A threonine on a helix of B-cell lymphoma/leukemia 10 (BCL10) lies at the center of this site, amid hydrophobic side chains and a border of charged ones. A 69-residue minibinder with two helices is modelled against it. Every structure and binding effect described here, however plausible, is a computed prediction rather than a measurement.

Target: MEPTALSLTEEDLTEVKKDALENLRVYLCEKIIAERHFDHLRAKKILSREDTEEISCRTSSRKRAGKLLDYLQENPKGLDTLVESIRREKTQNFLIQKITDEVLKLRNIKLEHLKGKDQTQGLIHASAFQKSKIKCKTKQIGNNYYSFFFYHM

Starting binder: QNKLSDYELREYRKEMFEEMQEEFEELFEELEDLLKENEGNEEAKKEIEEALEKAKEDYYYMFYLYYLR

This is the structural model for those sequences.
């Protein structure tokens, strides 16, 4: 009874992430190069050496990505660790927005069903950013703001 | 010792990110304003668009880490 109305249990969030991977499967299989993520996924103990060998045995990039996603869907931390790996790999950062949008969408749907309300308020947060809700201000740009954000990471 | 529970640590991190989220929103406004100010300068416009794209990539990664992980 302590959580706010926006809170999911760990189990609910895990199911949301599993569903997000399934919804994005075709897209991710076309874009992900599975081998590029092996080192990070092994370092974080998401995959074993044997798992990477099973993935590598697939005869096409799409099949290797699909097998990778199969492993990730069965690990509660799989998607989170993949997102970290995509960030570290740097060439496909656009995937993080796609994944974030899908997880957020499914999370908000699940929260609304748990509340028993038919509202789309959760979707407003992400789409409001895309709807160019811009305040007209003139501020210094560049060094300080980027450095400030990375210092806190 | 257990100064902060896992729940309290999560809430603390979300509050910190909410402050950074406001800073990102201000950054995006400033970059959009710069795009308008440089509409006739394609070289400057391209640099500003690249900065905006980079900032969006940073924002979505941090959003995931703090709200969805």
């Amino acid at each position: 009874m302590e959580p706010t109305a926006l809170s999911l249990t760990e189990e609910d969030l895990t199911e949301v992430k599993k569903d997000a991977l399934e919804n994005l499967r075709v897209y991710l299989c076309e874009k992900i190069i599975a081998e590029r993520h092996f080192d990070h996924l092994r370092a974080k103990k998401i995959l074993s050496r044997e798992d990477t060998e099973e993935i590598s045995c697939r005869t096409s990039s799409r099949k290797r990505a699909g097998k990778l996603l199969d492993y990730l869907q069965e690990n509660p931390k799989g998607l989170d660790t993949l997102v970290e790996s995509i960030r570290r790999e740097k060439t496909q950062n656009f995937l993080i927005q796609k994944i974030t949008d899908e997880v957020l969408k499914l999370r908000n749907i699940k929260l609304e069903h748990l509340k028993g309300k038919d509202q789309t308020q959760g979707l407003i947060h992400a789409s409001a950013f895309q709807k160019s809700k811009i305040k007209c201000k003139t501020k210094q740009i560049g060094n300080n703001y980027y450095s400030f954000f990375f210092y806190h990471m | 010792q257990n100064k902060l529970s896992d729940y309290e640590l999560r809430e603390y991190r979300k509050e910190m990110f909410e402050e950074m989220q406001e800073e990102f929103e201000e950054l995006f406004e400033e970059l959009e304003d710069l795009l308008k100010e440089n509409e006739g300068n394609e070289e400057a416009k391209k640099e500003i668009e690249e900065a905006l794209e980079k900032a969006k990539e940073d924002y979505y990664y941090m959003f995931y880490l703090y709200y969805l992980r």

That threonine, T100, touches Y60, F63, Y64 and L68 of the binder's second helix. Nearby, binder D58 and R69 form salt bridges with target R87 and E84. Each variant is compared with the parent, the best design so far.

Y60L+L68R is strongly disfavored by the calculation. In the parent, Y60 rests against target Q97 and T100, and L68 against T100 and V103. The variant cannot be placed reliably, so its contacts are unknown. Losing an aromatic ring or bringing a charge to a partly hydrophobic patch could each be costly.

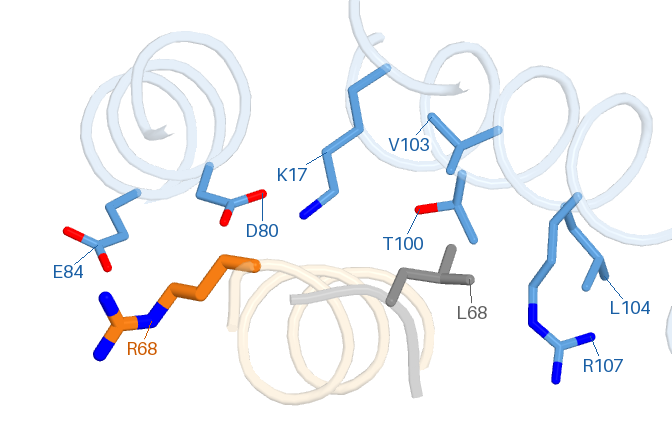
L68R, laid onto the parent's pose near target K17, T100 and V103, with the old side chain gray, the new one orange and target residues blue. These views use one predicted model apiece and draw its polar contacts as dashes; the text follows the consensus of the predictions, so the two can differ.

E50K+D58E leaves predicted affinity about the same, and the parent stays. Binder position 50 has no steady target contact with either charge. The longer E58 keeps the salt bridge to target R87 as the pose shifts, suggesting that either acid can serve in this setting.

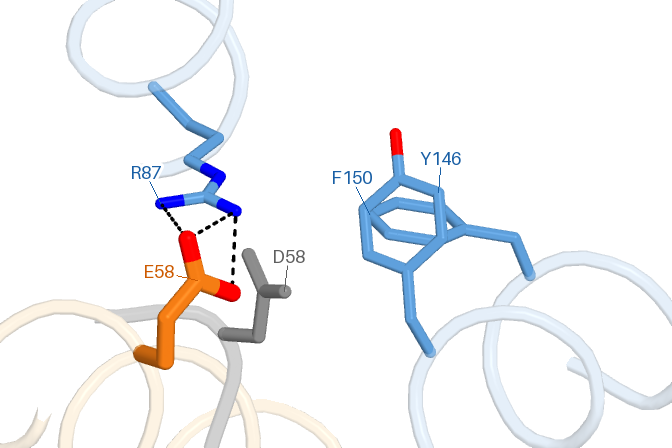
D58E with target R87, Y146 and F150.

With E57A+L68M, predicted affinity increases, and this variant becomes the parent. The binder adopts a different pose, although A57 touches target N93 as the glutamate did. M68 gives up target T100, keeps V103 and the backbone hydrogen bond to K17, and now lies against L13, V16, K17 and R107. Flexible, unbranched methionine plausibly fits this hydrophobic patch better than leucine, though its effect cannot be separated from that of E57A.

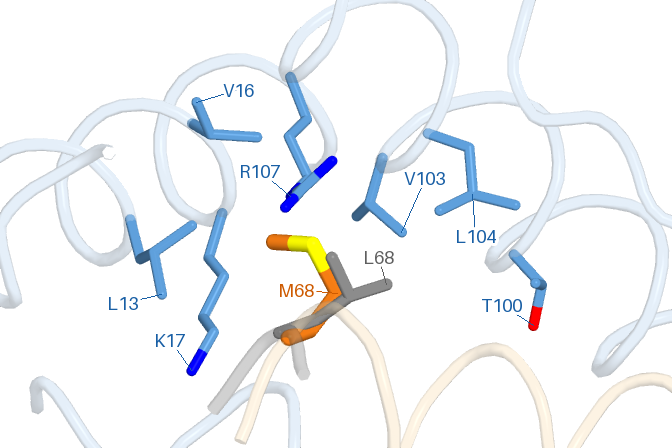
L68M among target L13, V16, K17, V103 and R107.

Q21E+E53D is favored by the calculation and is carried forward into the new parent. Binder position 21 loses its contact with target F129, while D53 makes a hydrogen bond to target N93 that the longer glutamate lacked. As the pose shifts, binder M20 leaves target F149, L27 meets I134, and Y60 gains contact with I96 and a backbone hydrogen bond to T100. The benefit may come from this resettling as much as from the new bond at D53.

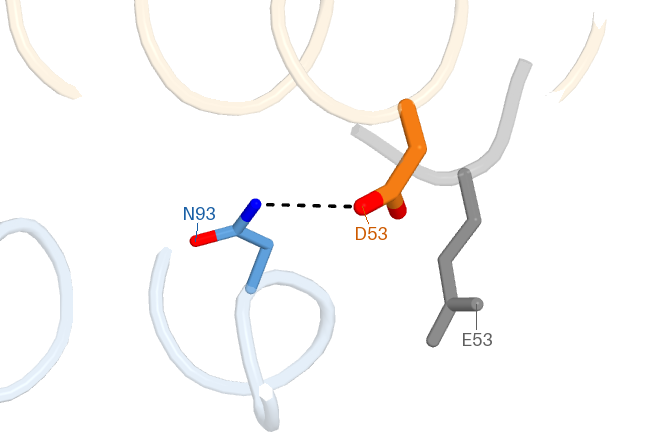
E53D beside target N93.

Predicted affinity decreases with F28Y+E29F, and the parent stays. Both positions in the binder's first helix originally touch S132 in a target loop, and E29 bonds to it backbone to backbone. In the shifted pose, Y28 lies against target F148, F29 has no steady partner, and binder L27 loses I134. The new aromatic contact apparently does not compensate for leaving the loop.

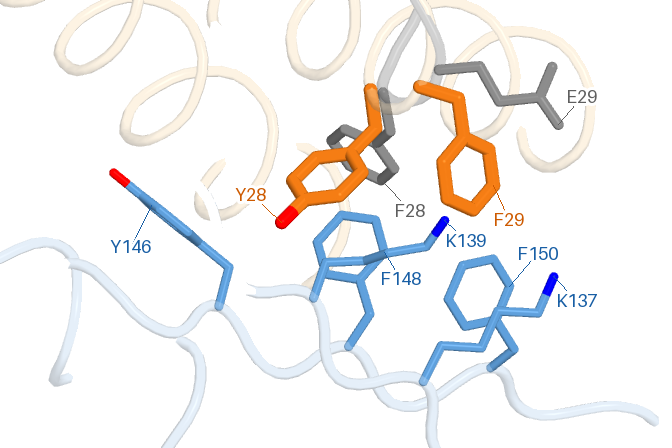
F28Y+E29F near target Y146, F148 and F150, with the parent laid onto the new pose.

E30V+L34V brings a large decrease in predicted affinity. Binder E30 touches target I134, whereas V30 does not, and the shifted pose also separates L27 from I134. Position 34 has no steady target contact before or after. Valine branches close to the backbone and is a poor helix former, so these replacements may unsettle the first helix as well as shorten its reach.

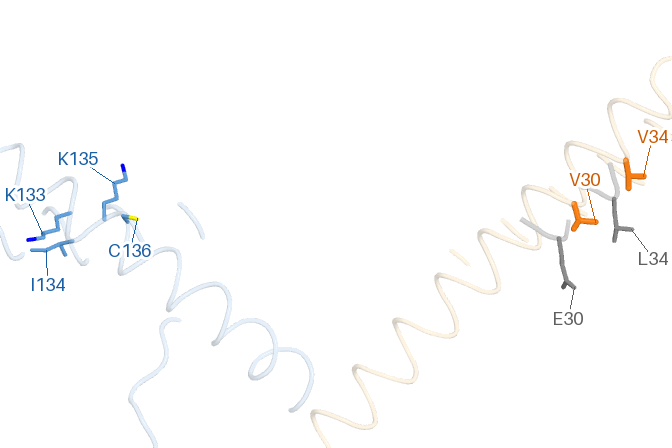
E30V+L34V with target K133, I134, K135 and C136.

For E25Q+K36G, predicted affinity is essentially unchanged, so neither replacement is kept. Binder E25 touches target S132 and makes a backbone hydrogen bond to it, while Q25 only grazes F129 and Q130. Position 36 stays clear of the target. Binder L27 again loses I134 as the pose shifts, which suggests that this loss alone does not explain the preceding decreases.

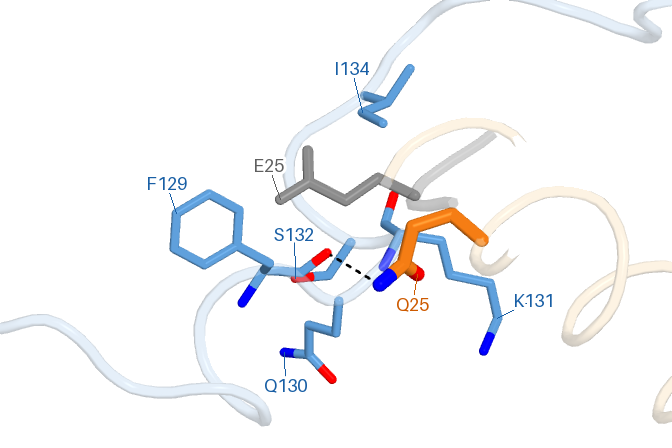
E25Q beside target F129, Q130 and S132.

The calculation strongly disfavors Y64V+L65S. The parent's Y64 nestles among target L79, D80, V83, T100 and V103 and hydrogen-bonds to D80, including its backbone. L65 has no steady target contact. The variant has no dependable pose, probably because valine offers neither the broad ring nor the hydroxyl of tyrosine, though serine could also weaken the helix.

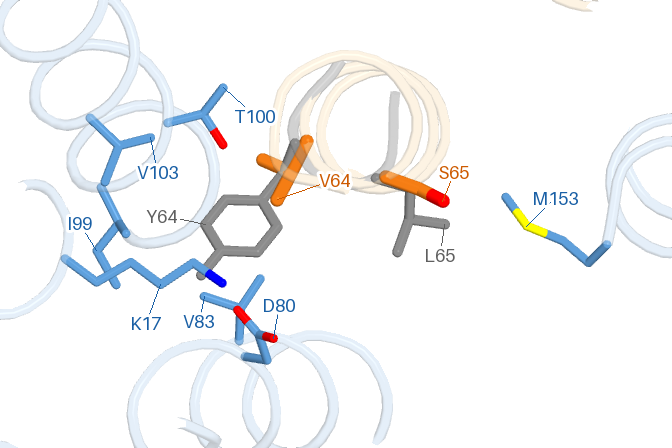
Y64V+L65S, laid onto the parent's pose near target D80, V83, T100 and V103.

With E26I+Y60R, predicted affinity decreases sharply. Binder E26 only brushes the target loop from S132 to I134, and I26 has no steady contact. R60 still touches target Q97 and T100 and adds a salt bridge to D101, but loses the tyrosine's contact with I96 and its hydrogen bonds to Q97 and T100. Binder L31 reaches I134 in the shifted pose. These gains seem a poor exchange for the fit of the ring.

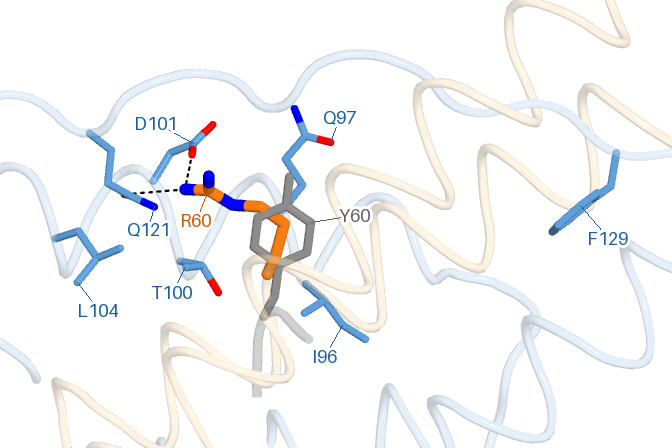
Y60R with target I96, Q97, T100 and D101.

D58R+Y60A is heavily disfavored by the calculation. In the parent, D58 pairs with target R87 and Y60 covers I96, Q97 and T100. The variant's placement is too uncertain to read contacts from. Arginine would put like charges together, and alanine would leave that surface uncovered, so either could be responsible.

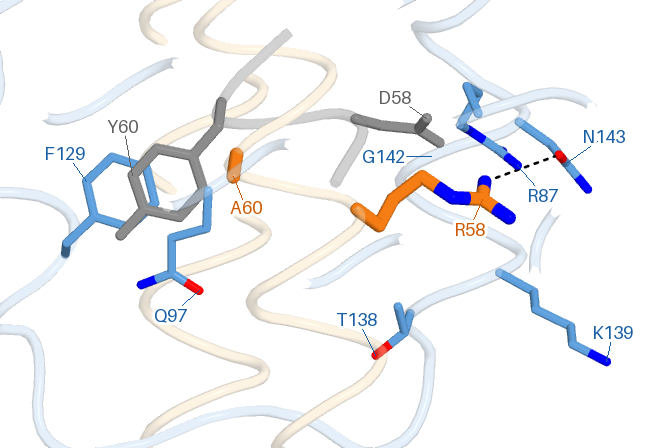
D58R+Y60A with target R87, Q97 and F129.

Predicted affinity also decreases greatly with E30W+Y67D, for which no trustworthy pose emerges. The parent's Y67 lies against target L104 and R107, with a backbone hydrogen bond to the latter. Aspartate might attract the arginine but offers leucine little nonpolar surface. Bulky W30 may also fit badly where E30 meets target I134.

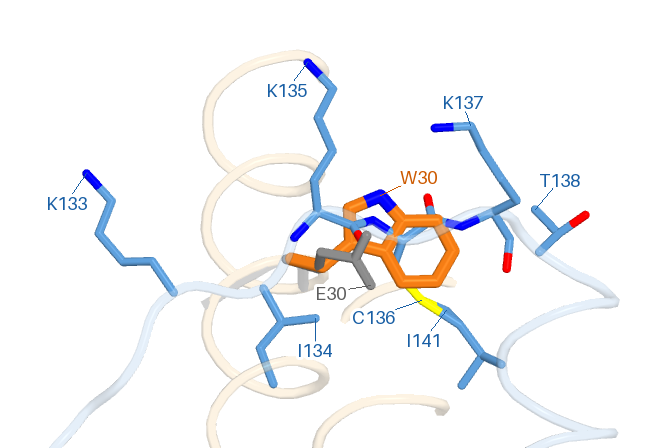
E30W, laid onto the parent's pose near target K133, I134 and K135.

Y59Q+Y60K is strongly disfavored by the calculation. Binder position 59 has no steady target contact in either form. K60 keeps contact with target Q97 and T100, including the backbone bond to T100, and forms a salt bridge with D101. It loses I96 and the hydrogen bond to Q97, and the shift also parts binder L27 from I134 and D53 from N93. As with arginine, pairing with D101 does not appear to substitute for tyrosine.

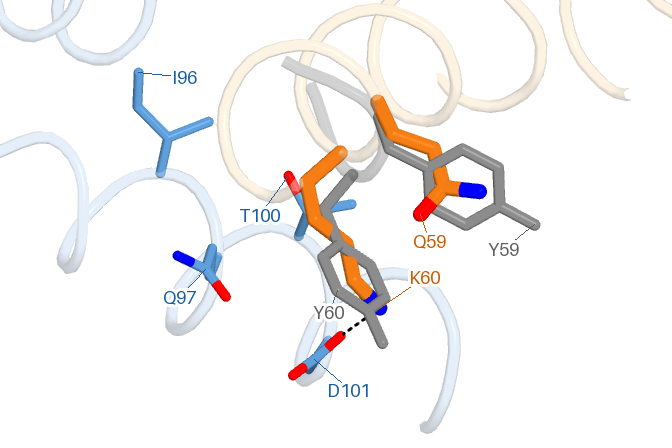
Y59Q+Y60K near target I96, Q97, T100 and D101, with the parent laid onto the new pose.

A large decrease in predicted affinity follows D58L+Y64A, and the binder's position becomes uncertain. Leucine cannot reproduce the salt bridge from D58 to target R87. Alanine can neither fill the space Y64 occupies between target V83 and V103 nor offer a hydroxyl to D80. Both losses probably matter, in unknown proportions.

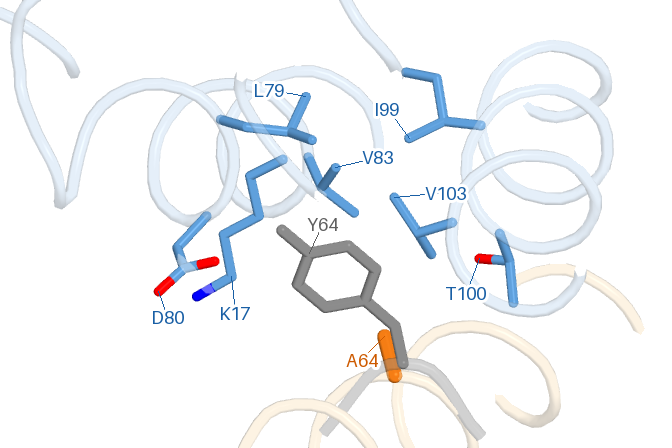
Y64A, laid onto the parent's pose among target L79, D80, V83, T100 and V103.

Y60W+Y64E is disfavored by a wide margin in the calculation, which finds no reliable pose. The parent's two tyrosines both touch target T100. Glutamate at 64 would bring negative charge beside target D80 and into hydrophobic surroundings, a likely penalty. That leaves open whether tryptophan alone would be tolerated at 60.

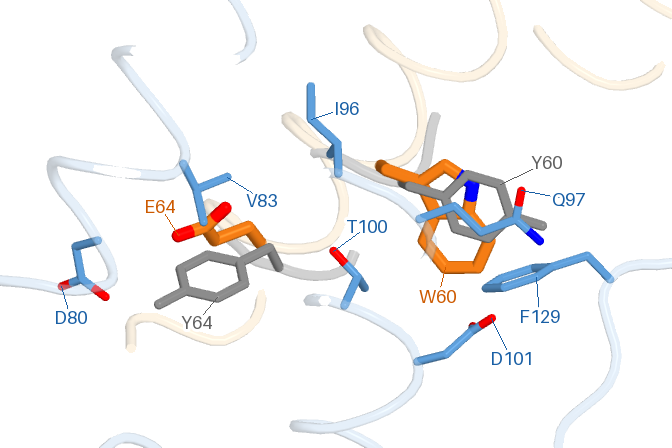
Y60W+Y64E, laid onto the parent's pose near target D80, V83, Q97 and T100.

With E25N+F28Y, predicted affinity decreases steeply. Binder E25 and F28 both leave target S132 as the pose changes, with N25 now against F150 and Y28 only skimming F148. Both variants carrying F28Y move toward F148 and fare worse, which casts suspicion on the added hydroxyl, although it is never tested alone.

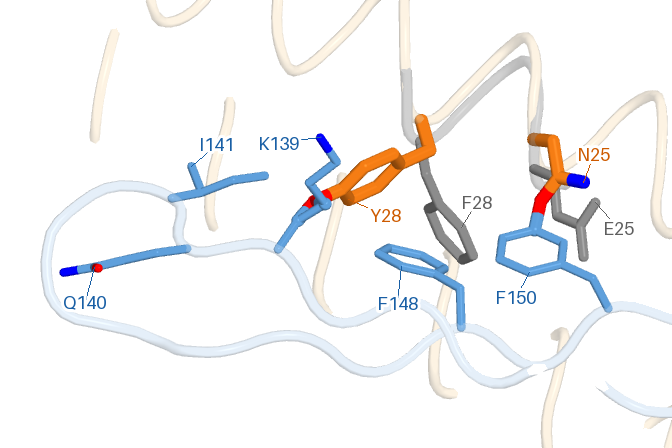
E25N+F28Y near target F148 and F150, with the parent laid onto the new pose.

The calculation strongly disfavors E29A+D58E. E58 preserves the salt bridge to target R87, but A29 loses the contact and backbone hydrogen bond with S132, and binder L27 slips off I134. Since D58E was tolerated earlier, E29A is the likelier cause, though the parent has changed since then. Alanine has the same backbone atoms, so the lost bond presumably reflects the shift in pose.

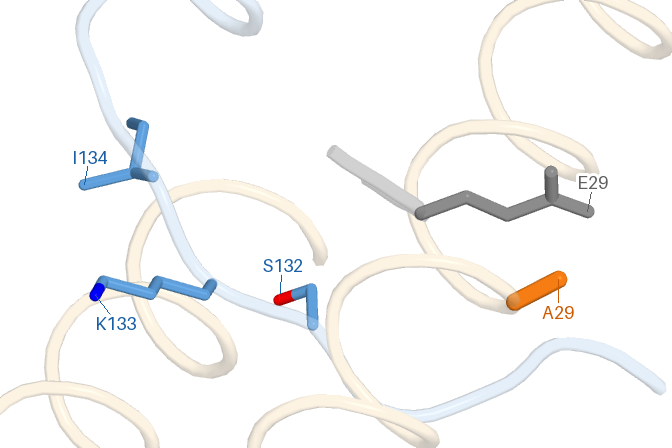
E29A beside target S132, K133 and I134.

The best design overall carries Q21E+E53D+E57A+L68M. Its predicted affinity is far higher than that of the starting binder, and its interface is modelled with confidence.

Final binder: QNKLSDYELREYRKEMFEEMEEEFEELFEELEDLLKENEGNEEAKKEIEEALDKAKADYYYMFYLYYMR

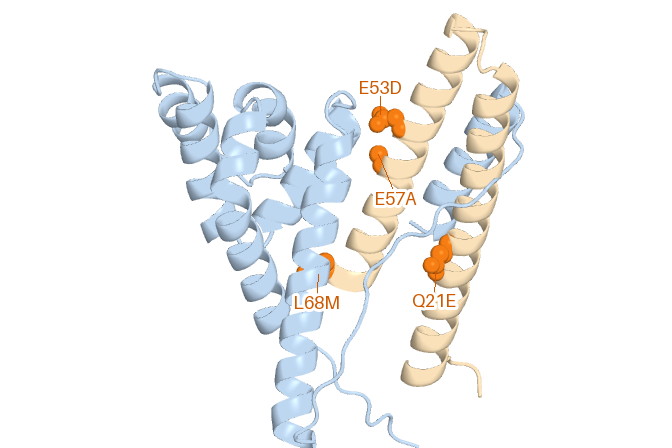
The final complex, with the target pale blue, the binder pale orange and the side chains that differ from the start as orange spheres.

On this target, the predictions favor a helix that lays aromatic side chains around T100. Binder Y60 covers target I96 and Q97, while Y64 sits among L79, V83 and V103 and bonds to D80. Binder F63 and Y67 cover target L104, Y61 meets V83 and R87, and flexible, hydrophobic M68 reaches L13 and V16. At the edges, the favored design places an acid at 58 against target R87, a short acid at 53 and alanine at 57 beside N93, and R69 against D80 and E84. Its first helix holds the target loop at S132 and I134, with F28, E29 and E30 worth preserving and position 25 tolerating glutamine.

The predictions discourage small or charged residues in place of the tyrosines at 60, 64 and 67, even when a salt bridge to target D101 results. They also discourage removing the acid at 58 or drawing the first helix off the loop toward target F148. Because the replacements all come in pairs, these preferences are firmest where several variants agree, as at binder positions 60 and 64.